# Editing a nanobody against an Enterococcus helix-turn-helix protein

The target is an HTH cro/C1-type domain-containing protein from Enterococcus, or possibly one domain of it, and the binder is a nanobody. Every structure here is computed rather than measured, and every verdict on binding comes from a prediction about the interface.

Target: MLVINLNRLKAERIANDMSEADLAEKLGISASIIYKYENGSRRISVDTFCKIADVLGFDESNINIFFTTKRD

Starting nanobody: EVQLQASGGGLVQPGGSLRLSCAASGIVSGIRATSWYRQAPGKQREVVATISRGGRTFYQDSVEGRFTISRDMAKNTVYLQMNSLKPEDTAVYFCNAMARLRKYYEYWGQGTQVTVSS

A model of the two together, with the target as the first chain:
């Protein structure tokens, strides 16, 4: 099953020199919501994921790096 | 163009330590972050740790508190200090450099084998 690779998402935020608060500011949401996204306690909508990817500088040519296959 | 040379792998006993090195050469001024990945037999390659140009770090949960990513800016080298090694840390470790000017670019070093067994 294809899922969002949360470890990769967090790593890419760090690679952009962004704290959780920095990303939250770009998205117009609270930092606590970013924390919940990154630890998996809150699901990320497709629309929100697309905004995150755009803020981090990704587009349709490289967005696939954020997905992985969930194994049994 | 960036070239990465990964080194420092080896065979160690459980509880032991190793230090991996990732030396970068070429046009290194464009590197925004350096990461260590690992791939165990039959597993997907996974990110282990990342350090950004600004010094922010990420660690995956399974290595947090045991591994430390650091850099020597004069040598253009990034290190992964691996302490309290466990058999499940056995993998080929790869370093990766990300350069993001207009589009996402990344460069991979060759892997270095880390084996943790008695």
């Amino acid at each position: 099953m294809l899922v969002i690779n949360l470890n990769r998402l967090k790593a890419e935020r760090i690679a952009n020199d962004m704290s959780e608060a920095d990303l939250a500011e770009k998205l117009g949401i609270s930092a606590s919501i970013i924390y919940k996204y990154e630890n998996g306690s809150r699901r990320i909508s497709v629309d929100t994921f697309c905004k995150i990817a755009d803020v981090l500088g990704f587009d349709e040519s490289n967005i696939n790096i954020f997905f992985t296959t969930k194994r049994d | 163009e960036v070239q990465l040379q990964a080194s420092g792998g080896g065979l160690v006993q459980p509880g032991g330590s190793l230090r991996l090195s990732c030396a970068a050469s070429g046009i290194v001024s464009g590197i925004r972050a350096t990461s260590w990945y690992r791939q165990a037999p039959g597993k997907q390659r996974e990110v282990v740790a990342t350090i950004s140009r600004g010094g922010r770090t990420f660690y995956q949960d399974s290595v947090e508190g045991r591994f430390t990513i650091s850099r020597d800016m004069a040598k253009n080298t990034v290190y992964l200090q691996m302490n309290s090694l466990k058999p499940e840390d056995t993998a080929v470790y790869f370093c990766n450099a990300m350069a993001r000017l207009r589009k996402y670019y990344e460069y991979w070093g060759q892997g270095t084998q880390v084996t943790v067994s008695s």

Numbering runs sequentially along each chain, without an antibody scheme.

The starting design sits against the target helix spanning Asn7 to Asn16. The binder's Phe58, in CDR2, lies across that helix's Asn7, Lys10, Ala11 and Ile14, while the binder's Ala33 and Met98 cover Ala15. CDR2 residues Ser52, Gly54 and Arg56 hydrogen bond to the target's Asp17, in the loop that follows.

The target's Arg8 forms hydrogen bonds with the binder's Tyr37 and Tyr104 and a salt bridge with its Glu106. Tyr104 also leans on the target's own Phe58. Each mutant is built on, and compared with, the best design so far: the current lead.

## Mutant 1: Gly54 to Ser

In this binder, Gly54 to Ser is predicted to leave binding about the same. The CDR2 glycine hydrogen bonds to the target's Asp17 through its backbone, and serine also bonds to Asp17, so the exchange looks even. The binder's Gln44 gains a hydrogen bond to the backbone of target Thr69, with no evident benefit. The starting design remains the lead.

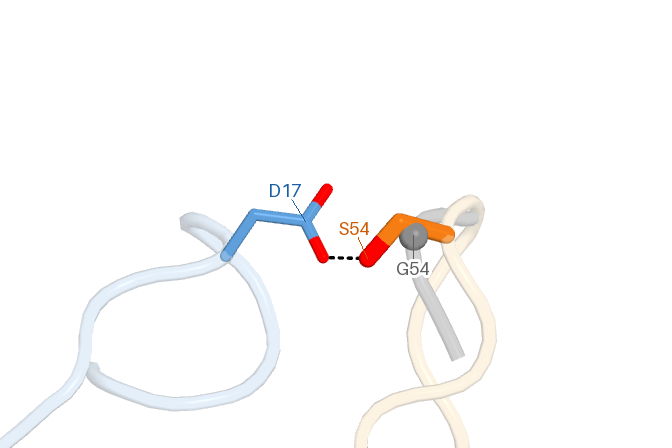
Gly54 to Ser beside Asp17, with the old side chain in gray, the new one in orange and target residues in blue. Here and below, any dashes link polar atoms that lie close in one sampled model; the text counts only contacts that most of the models share.

## Mutant 2: Tyr104 to Trp, Glu106 to Asp

With Tyr104 to Trp and Glu106 to Asp in place, the target is predicted to be engaged less well than by the current lead. Both original CDR3 residues hold the target's Arg8. Tryptophan is bulkier and aspartate has less reach, so either could disturb that arrangement, but the mutant has no reliable pose to inspect. Neither edit is kept.

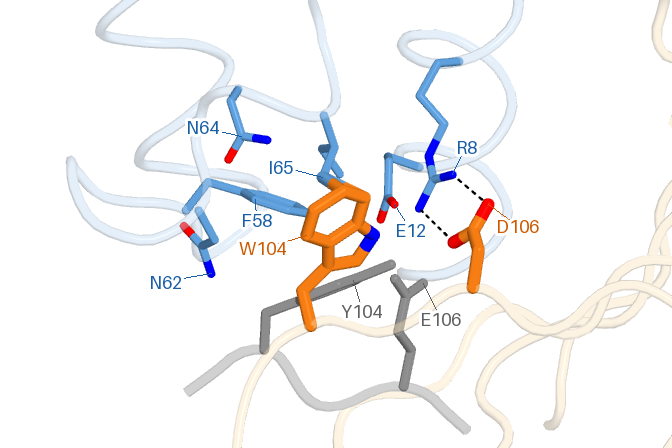
Tyr104 to Trp and Glu106 to Asp near the target's Arg8, Glu12 and Phe58.

## Mutant 3: Ala33 to Ile

With Ala33 to Ile, the modelled association with the target seems to deteriorate sharply. This CDR1 alanine rests directly against the target's Ala15. The mutant cannot be placed with confidence, and a reasonable inference is that branched isoleucine needs more room than the helix leaves. Alanine stays.

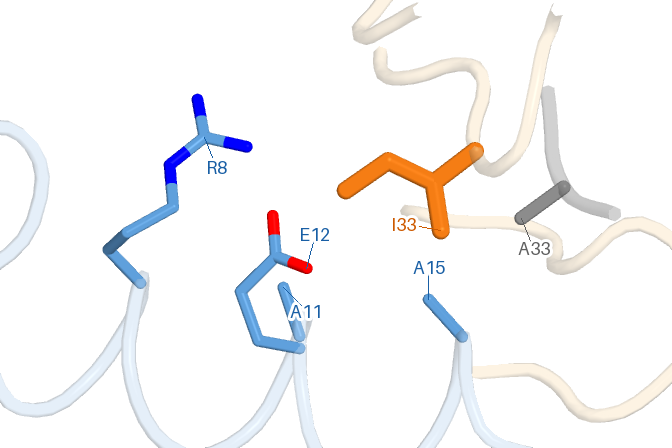
Ala33 to Ile facing the target's Ala11, Glu12 and Ala15.

## Mutant 4: Ser52 to Ala, Arg100 to Tyr

Comparing Ser52 to Ala plus Arg100 to Tyr with the current lead, the predicted advantage goes to the lead. Ser52 touches the target's Ile14 and hydrogen bonds to Asp17, a bond alanine's side chain cannot make. Arg100, in CDR3, has no consistent contact at this stage. The lost hydroxyl is the natural suspect, though paired edits and an uncertain pose leave that unproven. Both are dropped.

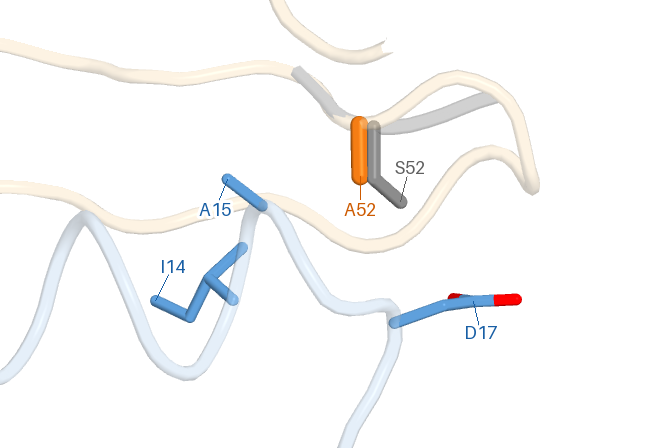
Ser52 to Ala beside the target's Ile14, Ala15 and Asp17.

## Mutant 5: Ser52 to Gln

The Ser52 to Gln variant is predicted to be a much weaker binder than the current lead. Glutamine can still form hydrogen bonds, yet no dependable pose emerges. Its longer side chain probably fits poorly where serine tucks between the target's Ile14 and Asp17. The lead is unchanged.

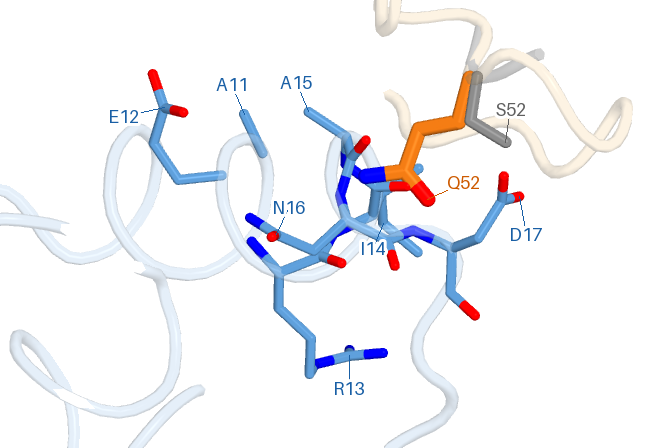
Ser52 to Gln, overlaid on the earlier design's pose, near the target's Ile14, Ala15 and Asp17.

## Mutant 6: Arg56 to His, Tyr104 to Thr

Arg56 to His with Tyr104 to Thr is computed to be unfavorable for binding. Arg56 stretches along the target's Ile14, Asp17, Met18 and Ser19 and forms a salt bridge with Asp22. Histidine lacks that reach, and threonine removes the ring that meets the target's Phe58. The new contacts are uncertain, and the loss cannot be assigned to either edit. Neither goes forward.

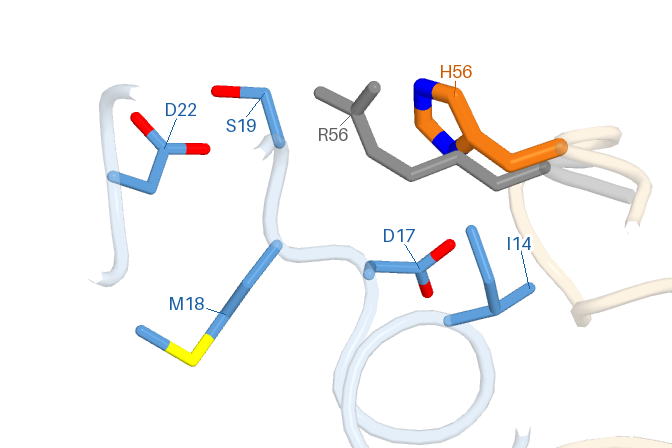
Arg56 to His near the target's Asp17, Met18, Ser19 and Asp22.

## Mutant 7: Ser52 to Lys

In this binder, Ser52 to Lys greatly reduces predicted binding. A positive charge beside the target's Asp17 sounds attractive, but the complex has no trustworthy pose. As with glutamine, the likely problem is a long side chain in a small space. Serine stays.

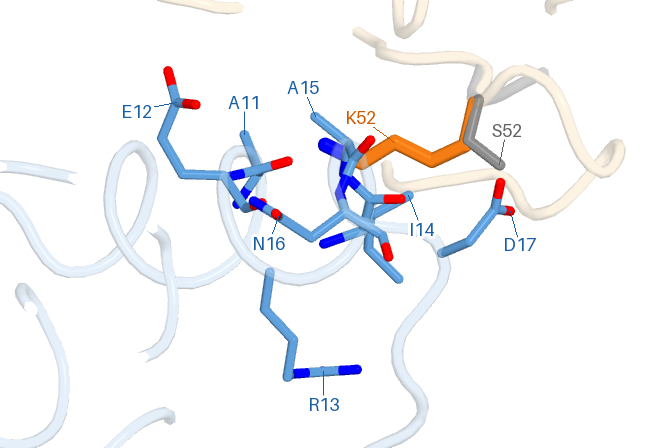
Ser52 to Lys, overlaid on the earlier design's pose, near the target's Ile14, Ala15 and Asp17.

## Mutant 8: Arg32 to Gly, Ser52 to Glu

With Arg32 to Gly and Ser52 to Glu in place, the target is expected to be engaged far less well than by the current lead. Arg32, in CDR1, only grazes the target's Ala15 and Asn16. Glutamate at 52 would bring both length and a like charge toward Asp17. That fits the earlier results there, although the pose is unresolved and glycine may contribute. Both edits are discarded.

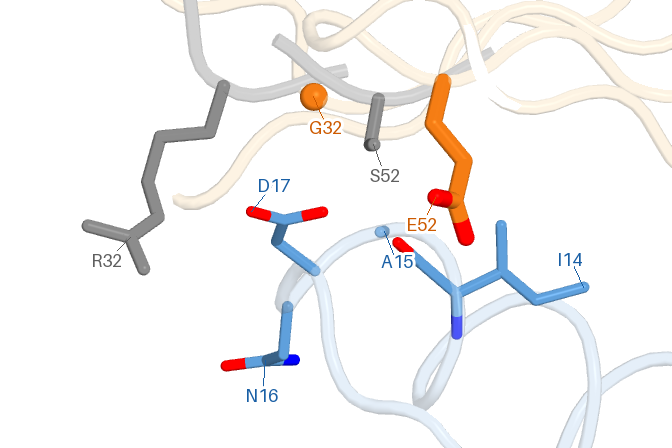
Ser52 to Glu and Arg32 to Gly near the target's Ile14, Ala15, Asn16 and Asp17.

## Mutant 9: Arg32 to Tyr, Tyr105 to Thr

With Arg32 to Tyr and Tyr105 to Thr, the predicted association seems to improve. Where arginine hardly reached the helix, Tyr32 lays its ring on the target's Ala15 and hydrogen bonds to Glu12. Position 105, in CDR3, makes no lasting contact before or after, so Tyr32 is the likelier contributor, though it is not tested alone.

Elsewhere, the binder's Thr50 meets Ala15 and its Arg100 bonds to Asn16, while its Arg56 lets go of Ile14 and Asp22. This mutant becomes the current lead.

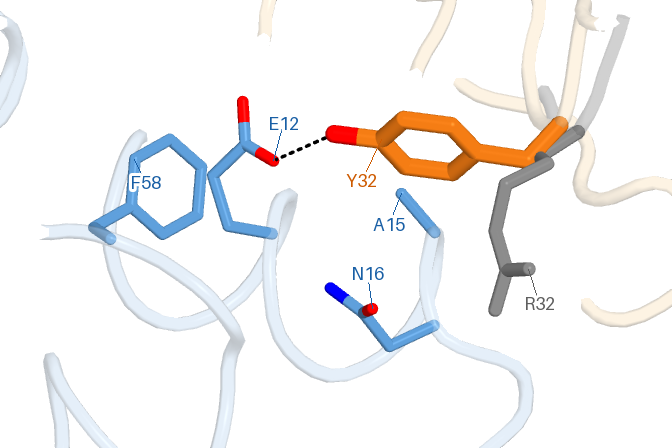
Arg32 to Tyr beside the target's Glu12, Ala15 and Asn16.

## Mutant 10: Val28 to Ile, Phe58 to Tyr

Between Val28 to Ile plus Phe58 to Tyr and the current lead, the lead has the advantage in predicted binding. Position 28, in CDR1, has no steady hold on the target either way. Tyr58 still covers the target's Lys10, Ala11 and Ile14 but loses Asn7, suggesting that the added hydroxyl seats the ring less well. The binder's Arg56 regains its salt bridge to Asp22, which is not enough. Neither edit is kept.

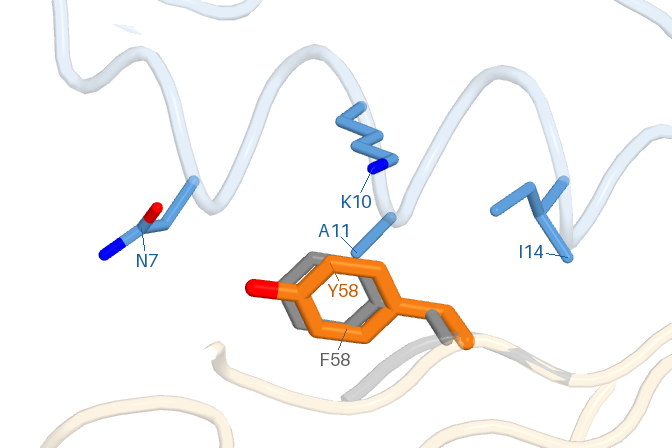
Phe58 to Tyr against the target's Asn7, Lys10, Ala11 and Ile14.

## Mutant 11: Gly54 to Lys, Arg56 to Ser

The variant with Gly54 to Lys and Arg56 to Ser is predicted to be a stronger binder than the current lead. Lys54 lies against the target's Asp17, replacing glycine's backbone hydrogen bond. Ser56 hydrogen bonds to Asp17, giving up arginine's contacts with Met18 and Ser19.

The binder's Thr50 and Met98 also lose touch with Ala15, so the gain is not simply a matter of more contact. A compact donor and a nearby positive charge may suit the acidic loop, but the two effects cannot be separated. Both edits enter the lead.

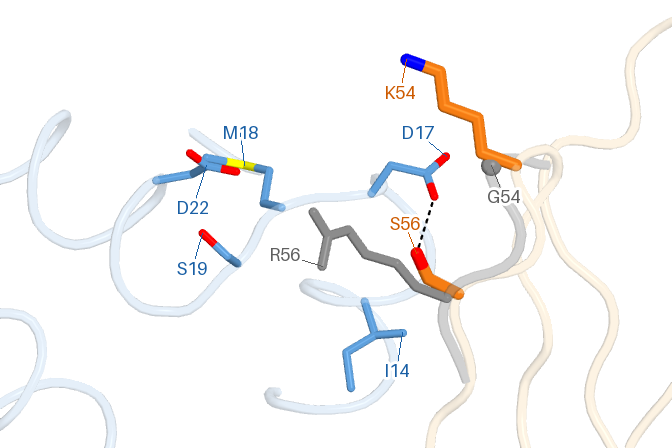
Arg56 to Ser and Gly54 to Lys near the target's Asp17, Met18 and Ser19.

## Mutant 12: Lys54 to Trp, Tyr104 to Lys

Lys54 to Trp with Tyr104 to Lys is unfavorable for predicted binding. Trp54 still touches the target's Asp17, but carries no charge. In the lead, Tyr104 bonds to Arg8 and nestles against the target's Phe58, Asn62 and Ile65. Lys104 keeps the Phe58 contact, forms a salt bridge with Glu12, and hydrogen bonds to Asn16, Leu56 and Asn62.

However, it leaves Arg8 and Ile65, and the binder's Arg100 loses its own bonds to Asn16 and Leu56. Lysine may largely be taking over a neighbor's partners while sacrificing aromatic packing. Both edits are dropped.

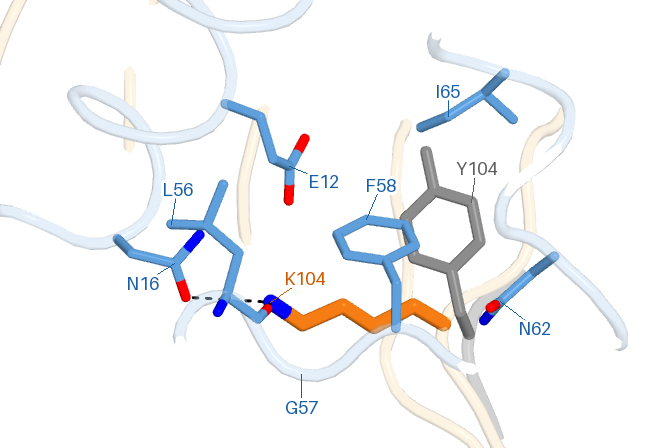
Tyr104 to Lys among the target's Glu12, Asn16, Leu56, Phe58 and Asn62.

## Mutant 13: Phe58 to Asp, Glu106 to Trp

In this binder, Phe58 to Asp with Glu106 to Trp is predicted to reduce binding severely. Aspartate puts a charge where a ring covered the target's Ala11 and Ile14. Tryptophan removes the salt bridge to Arg8, though it also removes a like charge near the target's Glu12. No convincing pose remains, and either edit could be responsible. The lead stands.

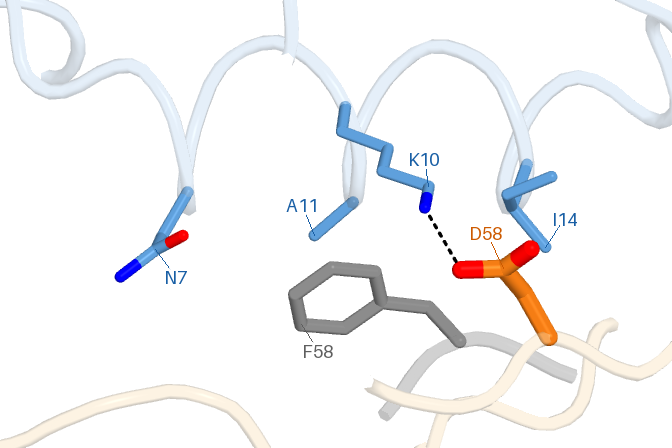
Phe58 to Asp facing the target's Asn7, Lys10, Ala11 and Ile14.

## Mutant 14: Tyr104 to Phe

With Tyr104 to Phe in place, the target is predicted to be engaged better than by the current lead. Removing the hydroxyl costs the hydrogen bond to Arg8, but the ring stays against the target's Phe58, Asn62 and Ile65, and the binder's Met98 now touches Glu12.

This lone edit shows that the hydroxyl is dispensable in the model. Perhaps the largely nonpolar patch prefers a plain ring, with Arg8 already served by the binder's Tyr37 and Glu106. Phe104 joins the lead.

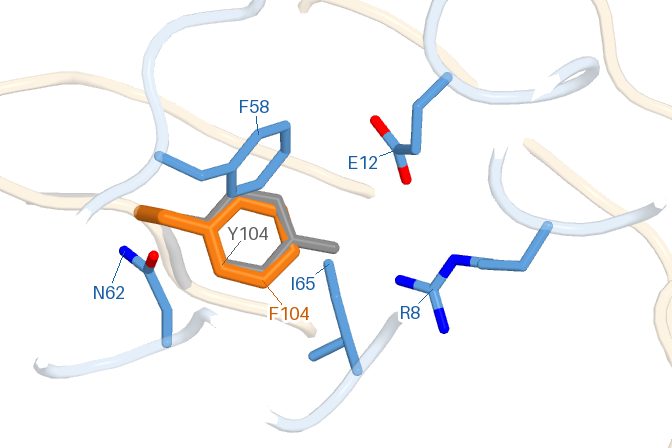
Tyr104 to Phe beside the target's Arg8, Phe58, Asn62 and Ile65.

## Mutant 15: Tyr32 to Phe, Phe104 to Leu

With Tyr32 to Phe and Phe104 to Leu, the computed association seems to deteriorate greatly. Phe32 still rests on the target's Ala15 but cannot hydrogen bond to Glu12. Leu104 touches the target's Gly57 and Phe58, leaving Asn62 and Ile65. Scattered new contacts from the binder's Val47, Thr50 and Met98 do not compensate. Both the hydroxyl at 32 and the ring at 104 may matter, and neither edit is kept.

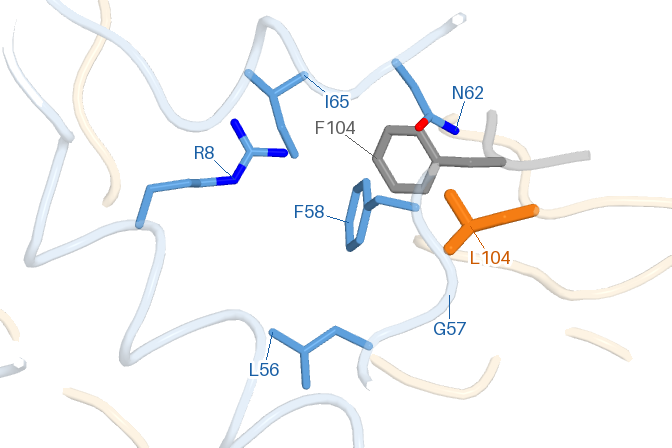
Phe104 to Leu near the target's Gly57, Phe58, Asn62 and Ile65.

## Mutant 16: Tyr32 to Leu, Phe58 to Arg

For Tyr32 to Leu plus Phe58 to Arg against the current lead, predicted binding favors the lead by a wide margin. Leucine cannot bond to the target's Glu12, and arginine would place a positive charge near Lys10, over the nonpolar Ala11 and Ile14. Without a credible pose, these remain possible explanations. Both edits are set aside.

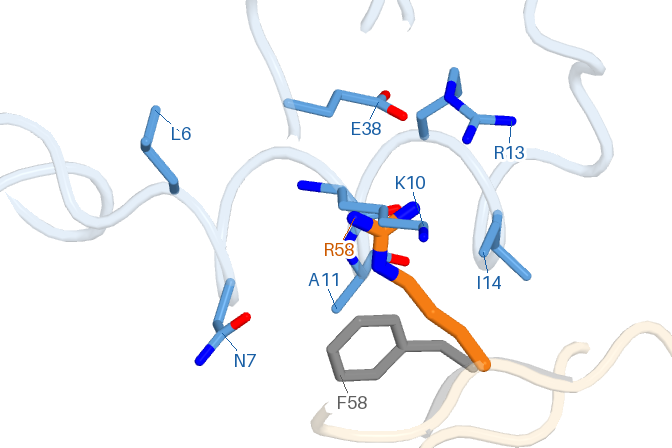
Phe58 to Arg, overlaid on the earlier design's pose, near the target's Asn7, Lys10, Ala11 and Ile14.

## What this target wants

The best design is mutant 14, which carries Tyr32, Lys54, Ser56, Phe104 and Thr105. Its interface is modelled with confidence, and it is predicted to bind far better than the starting nanobody.

Final nanobody: EVQLQASGGGLVQPGGSLRLSCAASGIVSGIYATSWYRQAPGKQREVVATISRKGSTFYQDSVEGRFTISRDMAKNTVYLQMNSLKPEDTAVYFCNAMARLRKFTEYWGQGTQVTVSS

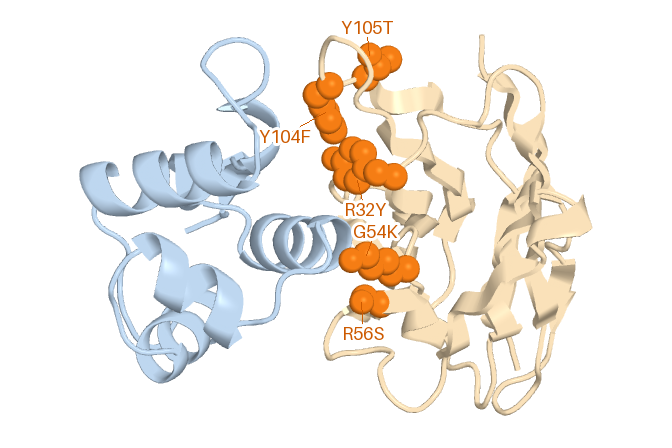
The final complex, with the target in pale blue, the binder in pale orange and the side chains that differ from the start as orange spheres.

The predictions favor phenylalanine at two binder positions: 58, across the target helix from Asn7 to Ile14, and 104, against the target's Phe58, Asn62 and Ile65. At 32 they favor tyrosine, which both covers Ala15 and bonds to Glu12. Around the target's Asp17, they favor serines at 52 and 56 with lysine at 54. The best design also keeps Tyr37 and Glu106 on the target's Arg8, and Arg100 on its Asn16 and Leu56.

The clearest thing to avoid is bulk at binder positions 33 and 52, where single enlargements are predicted to be very costly. Charge at 58 and loss of the ring at 32 or 104 also accompany poorer predictions, though only in paired edits. Throughout, the predictions appear to favor side chains that fit their patch of the target over those that merely add contacts.